# Nanobody substitutions against a Streptomyces SCP domain-containing protein

Target, an SCP domain-containing protein from Streptomyces: MTSNDLLATAAQRHSADMASRDYFSHTSPDGTDPGDRITAAGYRWSTYGENIAKGQRTPADVMKSWMDSPGHRANILNCSFKEMGIGKQDSGGGPVWTQKFGAR

Starting nanobody (VHH), numbered sequentially along the chain: QVQLVESGGGLVQAGGSLRLSCAASGSISSFDGLGWYRQAPGKERELVAAITIARGPTYYADSVKGRFTISRDNAKNTVYLQMNSLKPEDTAVYYCAANSDREMKIYWGQGTQVTVSS

Folding the sequences together gives this model.
């Protein structure tokens, strides 16, 4: 998988939104889902995925937690995804992380 | 608190089939990921198959693609693993697992033994 700036932008926006509005979900309070967010960032996709996490302090810690979890590990290992981006937002309750995956 | 209980393991000859079931004590629609892991003696636990809740294709490990199928029945709160064309190297303890992002928690079953004889 290679980095993609549009996926990273969508990931950072979602982490910032979760921190600012104090929620932790793939779906925003407005009903916006992960596909909507990467579309809004300008990413044209045939498939997508998303991992979220809260509280881990370092990239290594968050990757370990995701790799220990079946749904999160599945996204990371899935060869259908060609591109990814990651975002992190510090908050009072600890960092909030978003990882976005896609293929065009 | 959710409990996961696997069943359907056993002894089977190579080329045969088994269907594993994982019954949850609560609603499986509340989880963000559902999966099957396996662990053979002396090896690390590996993810075999997984369903992510809304966000991409079902995952299969390369060693089982085309032979295993993961599925779920939300009404019965059950996750299945259909295992066809079984090989001796599929011998392992199979564990059902589920992650809840809201609870930041992973639930594990106690495991079911699958033994494939040559």
């Amino acid at each position: 998988m290679t980095s993609n700036d549009l996926l990273a932008t969508a990931a950072q926006r979602h982490s910032a939104d979760m921190a600012s509005r104090d929620y932790f979900s793939h779906t925003s309070p407005d009903g916006t889902d992960p596909g909507d967010r990467i579309t809004a960032a300008g990413y044209r996709w045939s498939t997508y995925g998303e991992n979220i996490a809260k509280g881990q302090r370092t990239p290594a810690d968050v990757m370990k937690s995701w790799m220990d979890s079946p749904g999160h590990r599945a996204n990371i290992l899935n060869c259908s995804f060609k591109e990814m981006g990651i975002g992190k937002q510090d908050s009072g309750g600890g960092p909030v992380w978003t990882q976005k995956f896609g293929a065009r | 608190q959710v409990q996961l209980v696997e069943s359907g393991g056993g002894l089977v000859q190579a080329g045969g089939s088994l269907r594993l079931s994982c019954a949850a004590s609560g609603s499986i629609s509340s989880f963000d990921g559902l999966g099957w892991y396996r662990q053979a003696p002396g090896k690390e636990r590996e993810l075999v198959a997984a369903i992510t809740i809304a966000r991409g294709p079902t995952y299969y490990a390369d060693s089982v693609k085309g032979r295993f199928t993961i599925s779920r029945d939300n009404a019965k709160n059950t996750v299945y693993l259909q295992m066809n064309s079984l090989k001796p190297e599929d011998t392992a303890v199979y564990y059902c697992a589920a992650n809840s992002d809201r609870e930041m928690k992973i639930y594990w079953g106690q495991g079911t033994q699958v033994t494939v004889s040559s």

All structures here are computed, and every effect on binding is a prediction drawn from them rather than a measurement.

## D32S

The starting nanobody is the current lead, and its D32, in CDR1, makes only marginal contact with target H26. Computed for D32S: weaker binding to the target. The variant cannot be placed with confidence, so its contacts are unknown. The aspartate may contribute through its charge or by shaping CDR1.

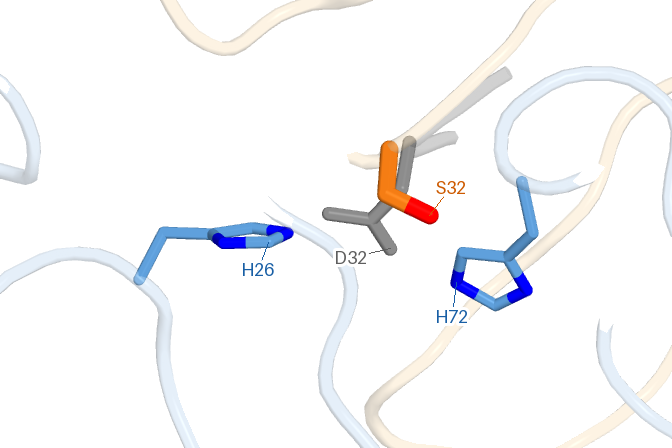
D32S near target H26 and H72, with the old side chain in gray, the new one in orange and target residues in blue. These views use one predicted model apiece and draw its polar contacts as dashes; the discussion ignores those that don't recur across predictions.

## A50P

Binder A50, in CDR2, lies at the edge of contact with target P70 and A74. Following A50P, the binder is predicted to hold the target less tightly than the current lead does. No reliable complex emerges. Proline lacks a backbone NH and may disturb the strand leading into the CDR2 loop.

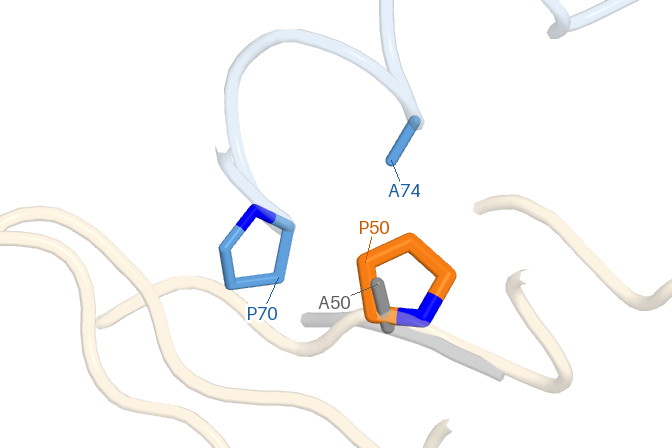
A50P laid onto the earlier design's pose, with target P70 and A74.

## P57H

In CDR2, binder P57 rests against target F81 and hydrogen-bonds through its backbone to target N78. With P57H in place, predicted binding is much stronger than for the current lead, and this design replaces it.

H57 hydrogen-bonds to N78, keeps the F81 contact and adds a hydrogen bond to the backbone of target Y48. An imidazole can both pack against an aromatic ring and form polar bonds, which probably suits this mixed surface. Elsewhere, binder Y37 gains a hydrogen bond to the target D68 backbone, and binder A50 and D101 settle against target P70 and I52, respectively. Binder L47 loses target A74, and binder I106 loses D68.

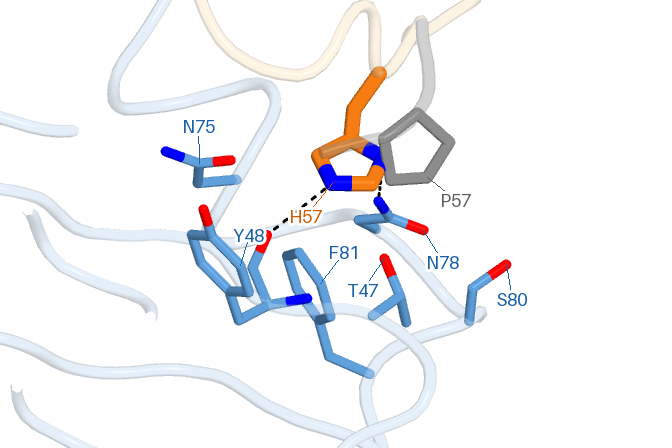
P57H among target residues including Y48, N78 and F81.

## N99Q+M104R

Both positions are in CDR3. Binder N99 lies against target S69 and P70, with hydrogen bonds to S69 and the G71 backbone, while binder M104 rests on target F24. Computed for N99Q+M104R: tighter binding to the target. This design becomes the current lead.

Q99 retains those hydrogen bonds and the P70 contact, and also reaches target H72, packing against it and bonding to its side chain and backbone. The extra methylene plausibly carries the amide closer to the start of this target helix. R104 contacts F24 and target K54, although the latter brings like charges together. Neither substitution can be credited separately.

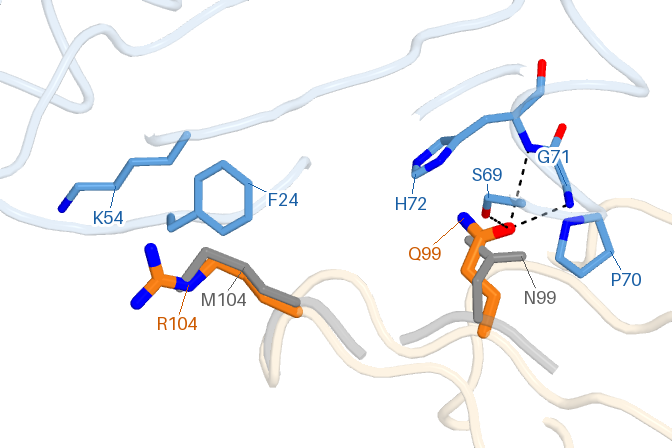
N99Q+M104R with target F24, K54, S69, P70, G71 and H72.

## G35K

Binder G35, at the end of CDR1, only grazes target P70. Following G35K, the binder is expected to bind far less tightly than the current lead. The model finds no dependable arrangement of the two proteins. A long, charged side chain probably has no room where P70 approaches the body of the nanobody.

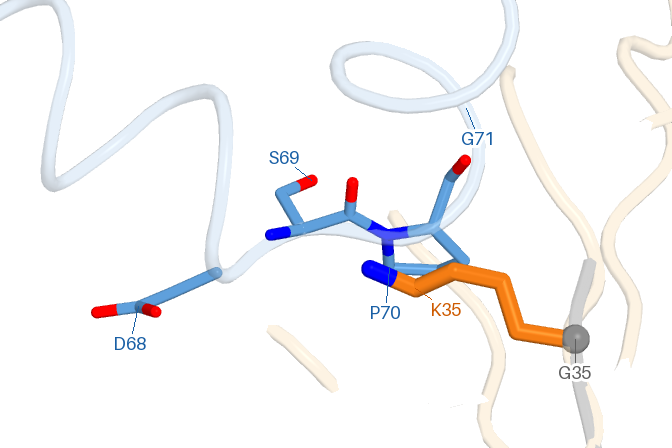
G35K laid onto the earlier design's pose, with target D68, S69, P70 and G71.

## G33S

Binder G33, also in CDR1, makes faint contact with target G71. With G33S in place, modeled binding is much weaker than for the current lead. The placement of this variant is uncertain. Opposing glycines allow backbones to approach closely, so even serine may be too large, or the loop may need a conformation that glycine adopts more easily.

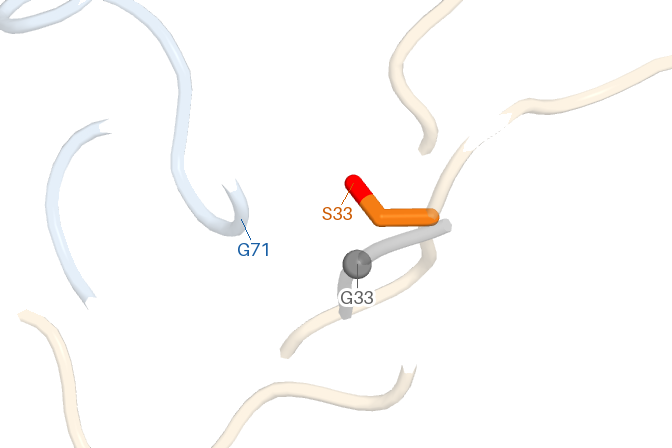
G33S beside target G71.

## L34Y+Y59R

Binder L34, in CDR1, scarcely reaches target P70, whereas binder Y59, in CDR2, lies across target A74 and L77. Computed for L34Y+Y59R: much weaker binding to the target. No trustworthy complex is obtained, and the two effects cannot be separated. Position 34 usually points into a nanobody's core, which tyrosine could crowd, while arginine at 59 would bring charge to a nonpolar patch.

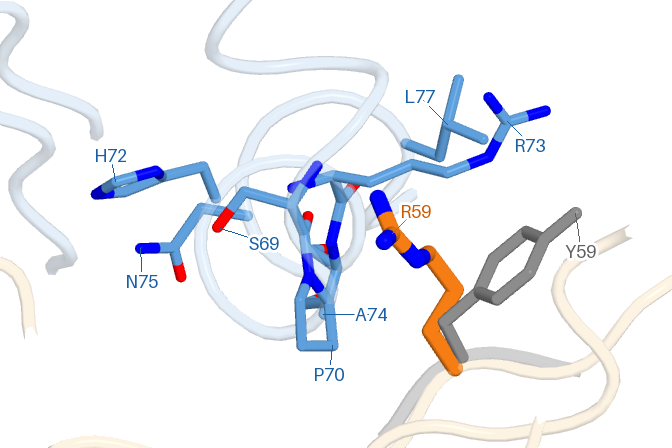
Y59R laid onto the earlier design's pose, with target residues including R73, A74 and L77.

## Q99E+R104W

Binder Q99 contacts and hydrogen-bonds to the target segment from S69 to H72, and binder R104 lies against target F24 and K54. Following Q99E+R104W, the binder is predicted to bind far less tightly than the current lead. Its position on the target is unresolved. Glutamate has the shape of glutamine but is charged and normally cannot donate a hydrogen bond, while tryptophan is bulky and rigid. Either change could be responsible.

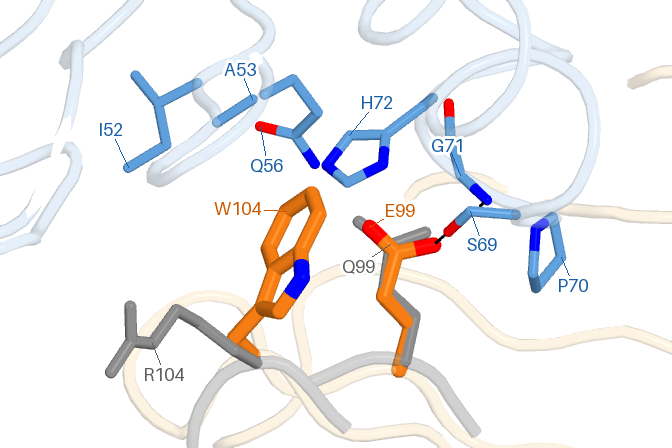
Q99E+R104W with target residues including I52, S69, P70, G71 and H72.

## Y59T

The ring of binder Y59 covers A74 and L77 on a target helix. With Y59T in place, predicted binding is weaker than for the current lead. T59 keeps A74 but no longer reaches L77. Binder L47 also loses target P70, while binder R104 gains a hydrogen bond to the target K54 backbone. Threonine is probably too short to cover the nonpolar patch that tyrosine spans.

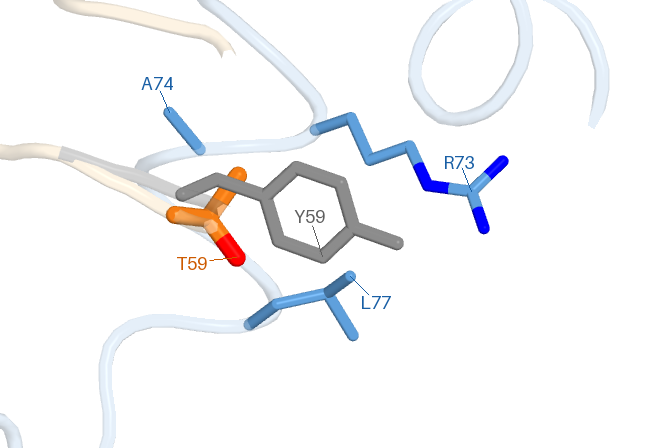
Y59T with target R73, A74 and L77.

## I106P

Binder I106, late in CDR3, sits against target S69. Computed for I106P: much weaker binding to the target. P106 gives up that contact and only skims target D68. Binder Q99 loses target P70 and its bond to the G71 backbone, and binder L47 also loses P70. Binder D32 gains hydrogen bonds to target H26 and H72 and packs against H72, evidently without compensating. Proline likely reshapes CDR3 and loosens the fit around P70.

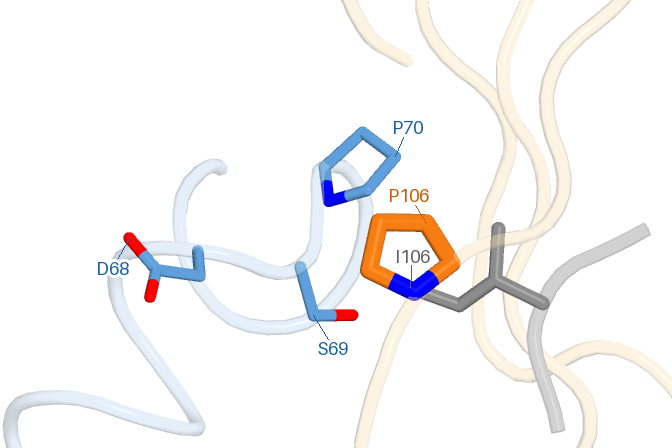
I106P with target D68, S69 and P70.

## D32T+L34I

In CDR1, binder D32 and L34 have only glancing contact with target H26 and P70, respectively. Following D32T+L34I, the binder is expected to bind far less tightly than the current lead. T32 now lies against target G71 and H72, and I34 remains marginal to P70, so the contacts do not explain the loss. As with D32S, removing the aspartate may matter, but the two β-branched side chains could also strain the loop.

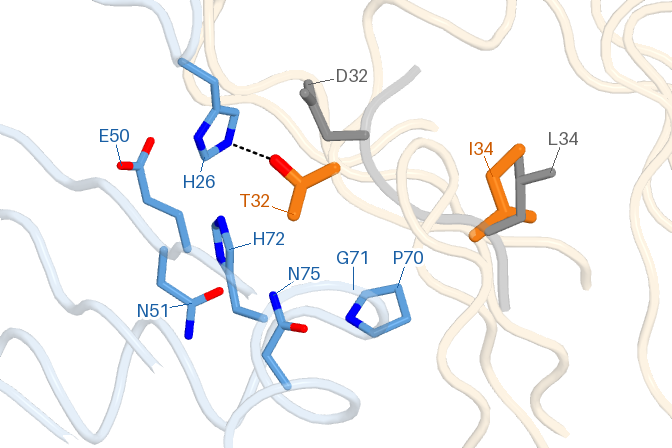
D32T+L34I with target residues including H26, P70, G71 and H72.

## R55L

Binder R55, in CDR2, leans against Y48 on a target strand. With R55L in place, computed binding is weaker than for the current lead. L55 still contacts Y48, and binder R104 gains a hydrogen bond to the target K54 backbone. Nonpolar contact alone seems insufficient here, perhaps because arginine also offers a tyrosine cation–π and polar interactions.

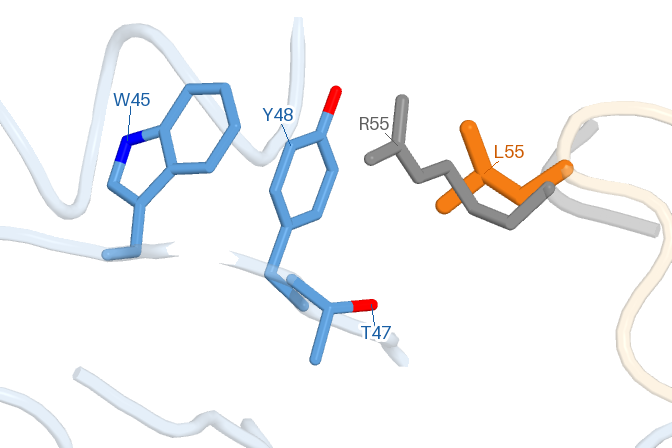
R55L with target W45, T47 and Y48.

## R104N

Binder R104 extends along target F24 and K54, its positive charge close to that of the lysine. Computed for R104N: weaker binding to the target. N104 loses F24 and retains only slight contact with K54. The packing of a long, flexible side chain, which methionine also supplied, appears to be worth more than relief from charge repulsion.

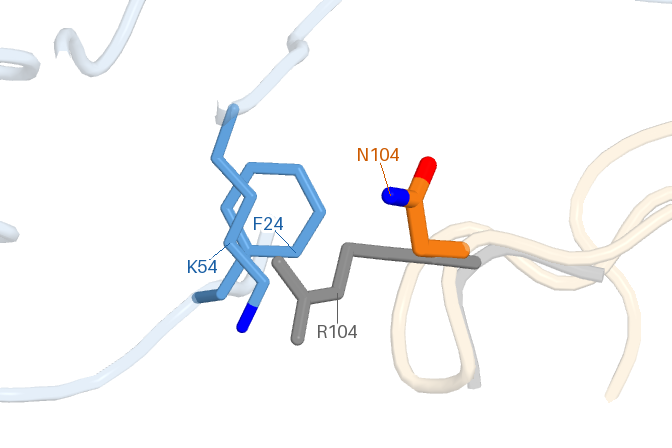
R104N with target F24 and K54.

## R102L

Binder R102, in CDR3, is only just in contact with target F24. Following R102L, the binder is predicted to bind far less tightly than the current lead. L102 is equally peripheral to F24, and binder R104 gains a hydrogen bond to the target K54 backbone. These contacts do not account for the drop. The arginine may support the loop's conformation or contribute longer-range electrostatics.

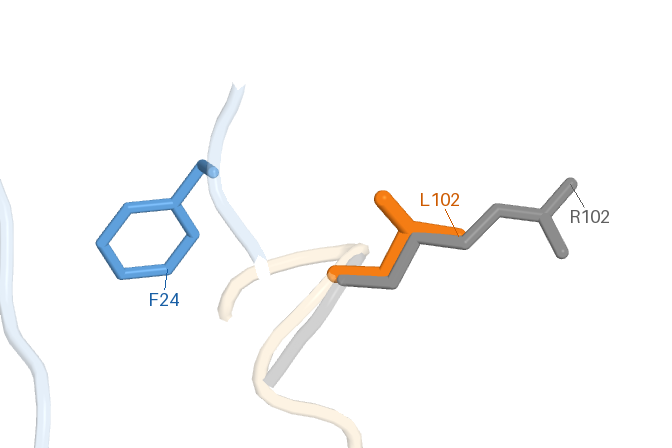
R102L beside target F24.

## D101E

The carboxylate of binder D101, in CDR3, hydrogen-bonds to target H26 and H72. With D101E in place, modeled binding is much weaker than for the current lead. E101 keeps both bonds and adds packing against H72, so no lost contact explains the result. The longer side chain may reach the histidines only at the cost of strain.

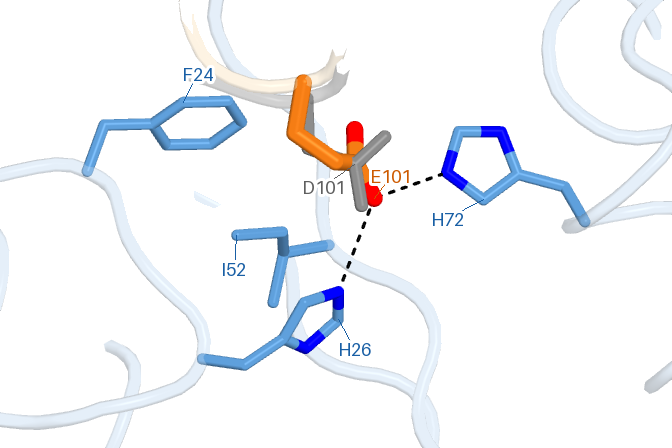
D101E with target F24, H26, I52 and H72.

## D101W

In the current lead, binder D101 bridges target H26 and H72 with a short, acidic side chain. Computed for D101W: much weaker binding to the target. The variant has no well-defined position on the target. An indole cannot accept hydrogen bonds as a carboxylate does and is far larger. Together with D101E, this suggests that the site is sensitive to size and geometry, and that charge alone is not enough.

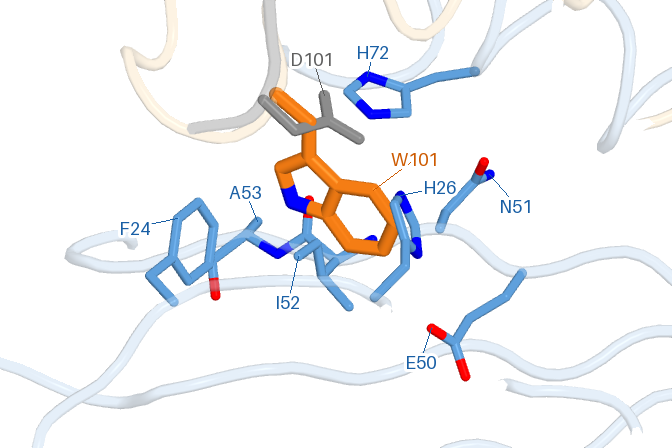
D101W laid onto the earlier design's pose, with target residues including F24, H26, I52 and H72.

## T52Y

Binder T52, in CDR2, sits directly against target G71. Following T52Y, the binder is expected to bind far less tightly than the current lead. Modeling yields no convincing complex. Because G71 has no side chain, threonine is already close to the target backbone, and a tyrosine ring would probably push the surfaces apart.

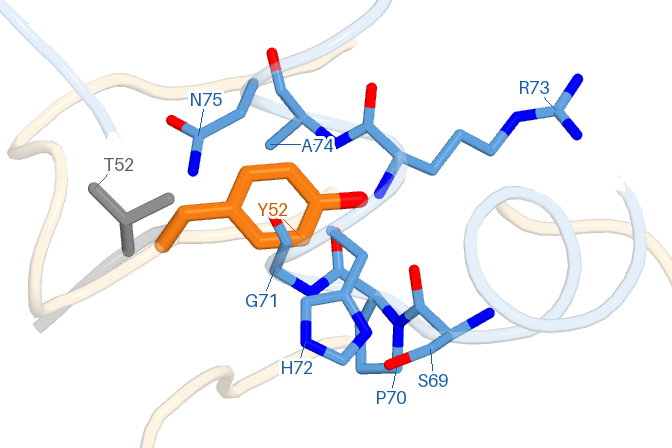
T52Y laid onto the earlier design's pose, with the target segment from S69 to N75.

## I53V

Binder I53, in CDR2, has no persistent contact with the target. With I53V in place, predicted binding is stronger than for the current lead, and the substitution is kept. V53 makes no persistent contact either, so any benefit is presumably indirect. The smaller side chain may help CDR2 settle into its bound shape.

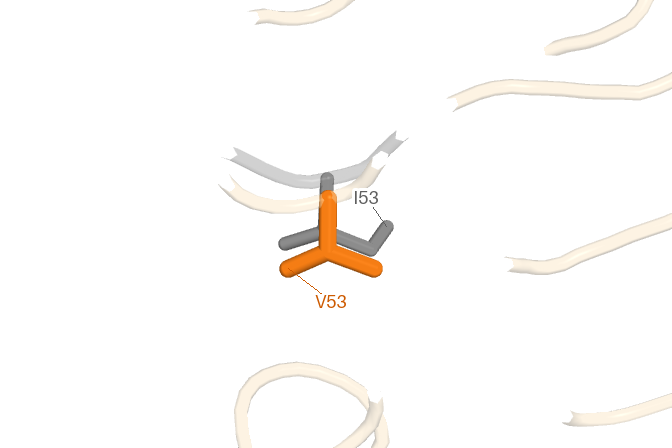
I53V, with no target residue close enough to be drawn.

## P57H+N99Q+M104R+I53V

The best design overall combines these four substitutions. It is predicted to bind much more tightly than the starting nanobody, and its interface is modeled with confidence. In this complex, binder R55 also hydrogen-bonds to target Y48, while binder R104 keeps target F24 as its only steady partner.

Final sequence: QVQLVESGGGLVQAGGSLRLSCAASGSISSFDGLGWYRQAPGKERELVAAITVARGHTYYADSVKGRFTISRDNAKNTVYLQMNSLKPEDTAVYYCAAQSDRERKIYWGQGTQVTVSS

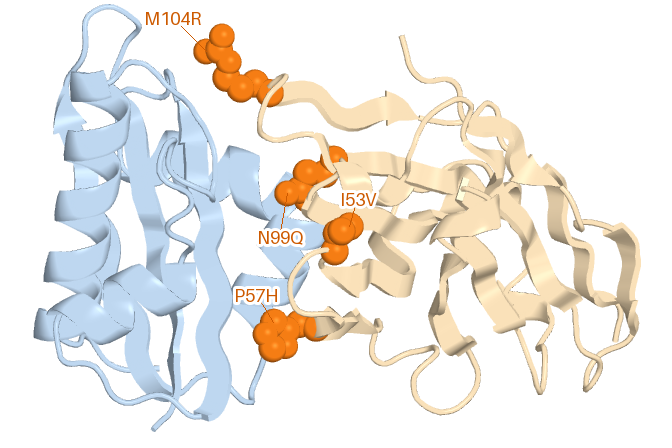
The whole final complex, with the target in pale blue, the binder in pale orange and the side chains that differ from the start as orange spheres.

## What the predictions favor against this target

The predictions favor a close fit around the target segment from D68 to H72. Binder Y37, L47 and A50 surround target P70, binder T52 meets G71, and binder I106 lies against S69. Space here appears limited, so the models favor glycine at binder positions 33 and 35 and a compact residue at 52. Proline is disfavored at 50 and 106.

Polar contacts are best supplied by side chains of suitable length. Aspartate at binder position 101 bridges target H26 and H72, and even glutamate is a poor replacement. Histidine at 57 links the target Y48 backbone with N78 while resting on F81, and gives the largest predicted gain. Glutamine at 99 bonds to target S69, G71 and H72, although its benefit is seen only together with M104R.

Around this center, the models prefer side chains with reach: tyrosine at binder position 59 over target A74 and L77, arginine at 55 against target Y48, and a long residue such as arginine at 104 against target F24. Shortening any of them weakens predicted binding. Positions with little direct contact also matter, with D32, R102 and V53 favored in the binder, so sparse contact is no assurance that a residue can be changed freely.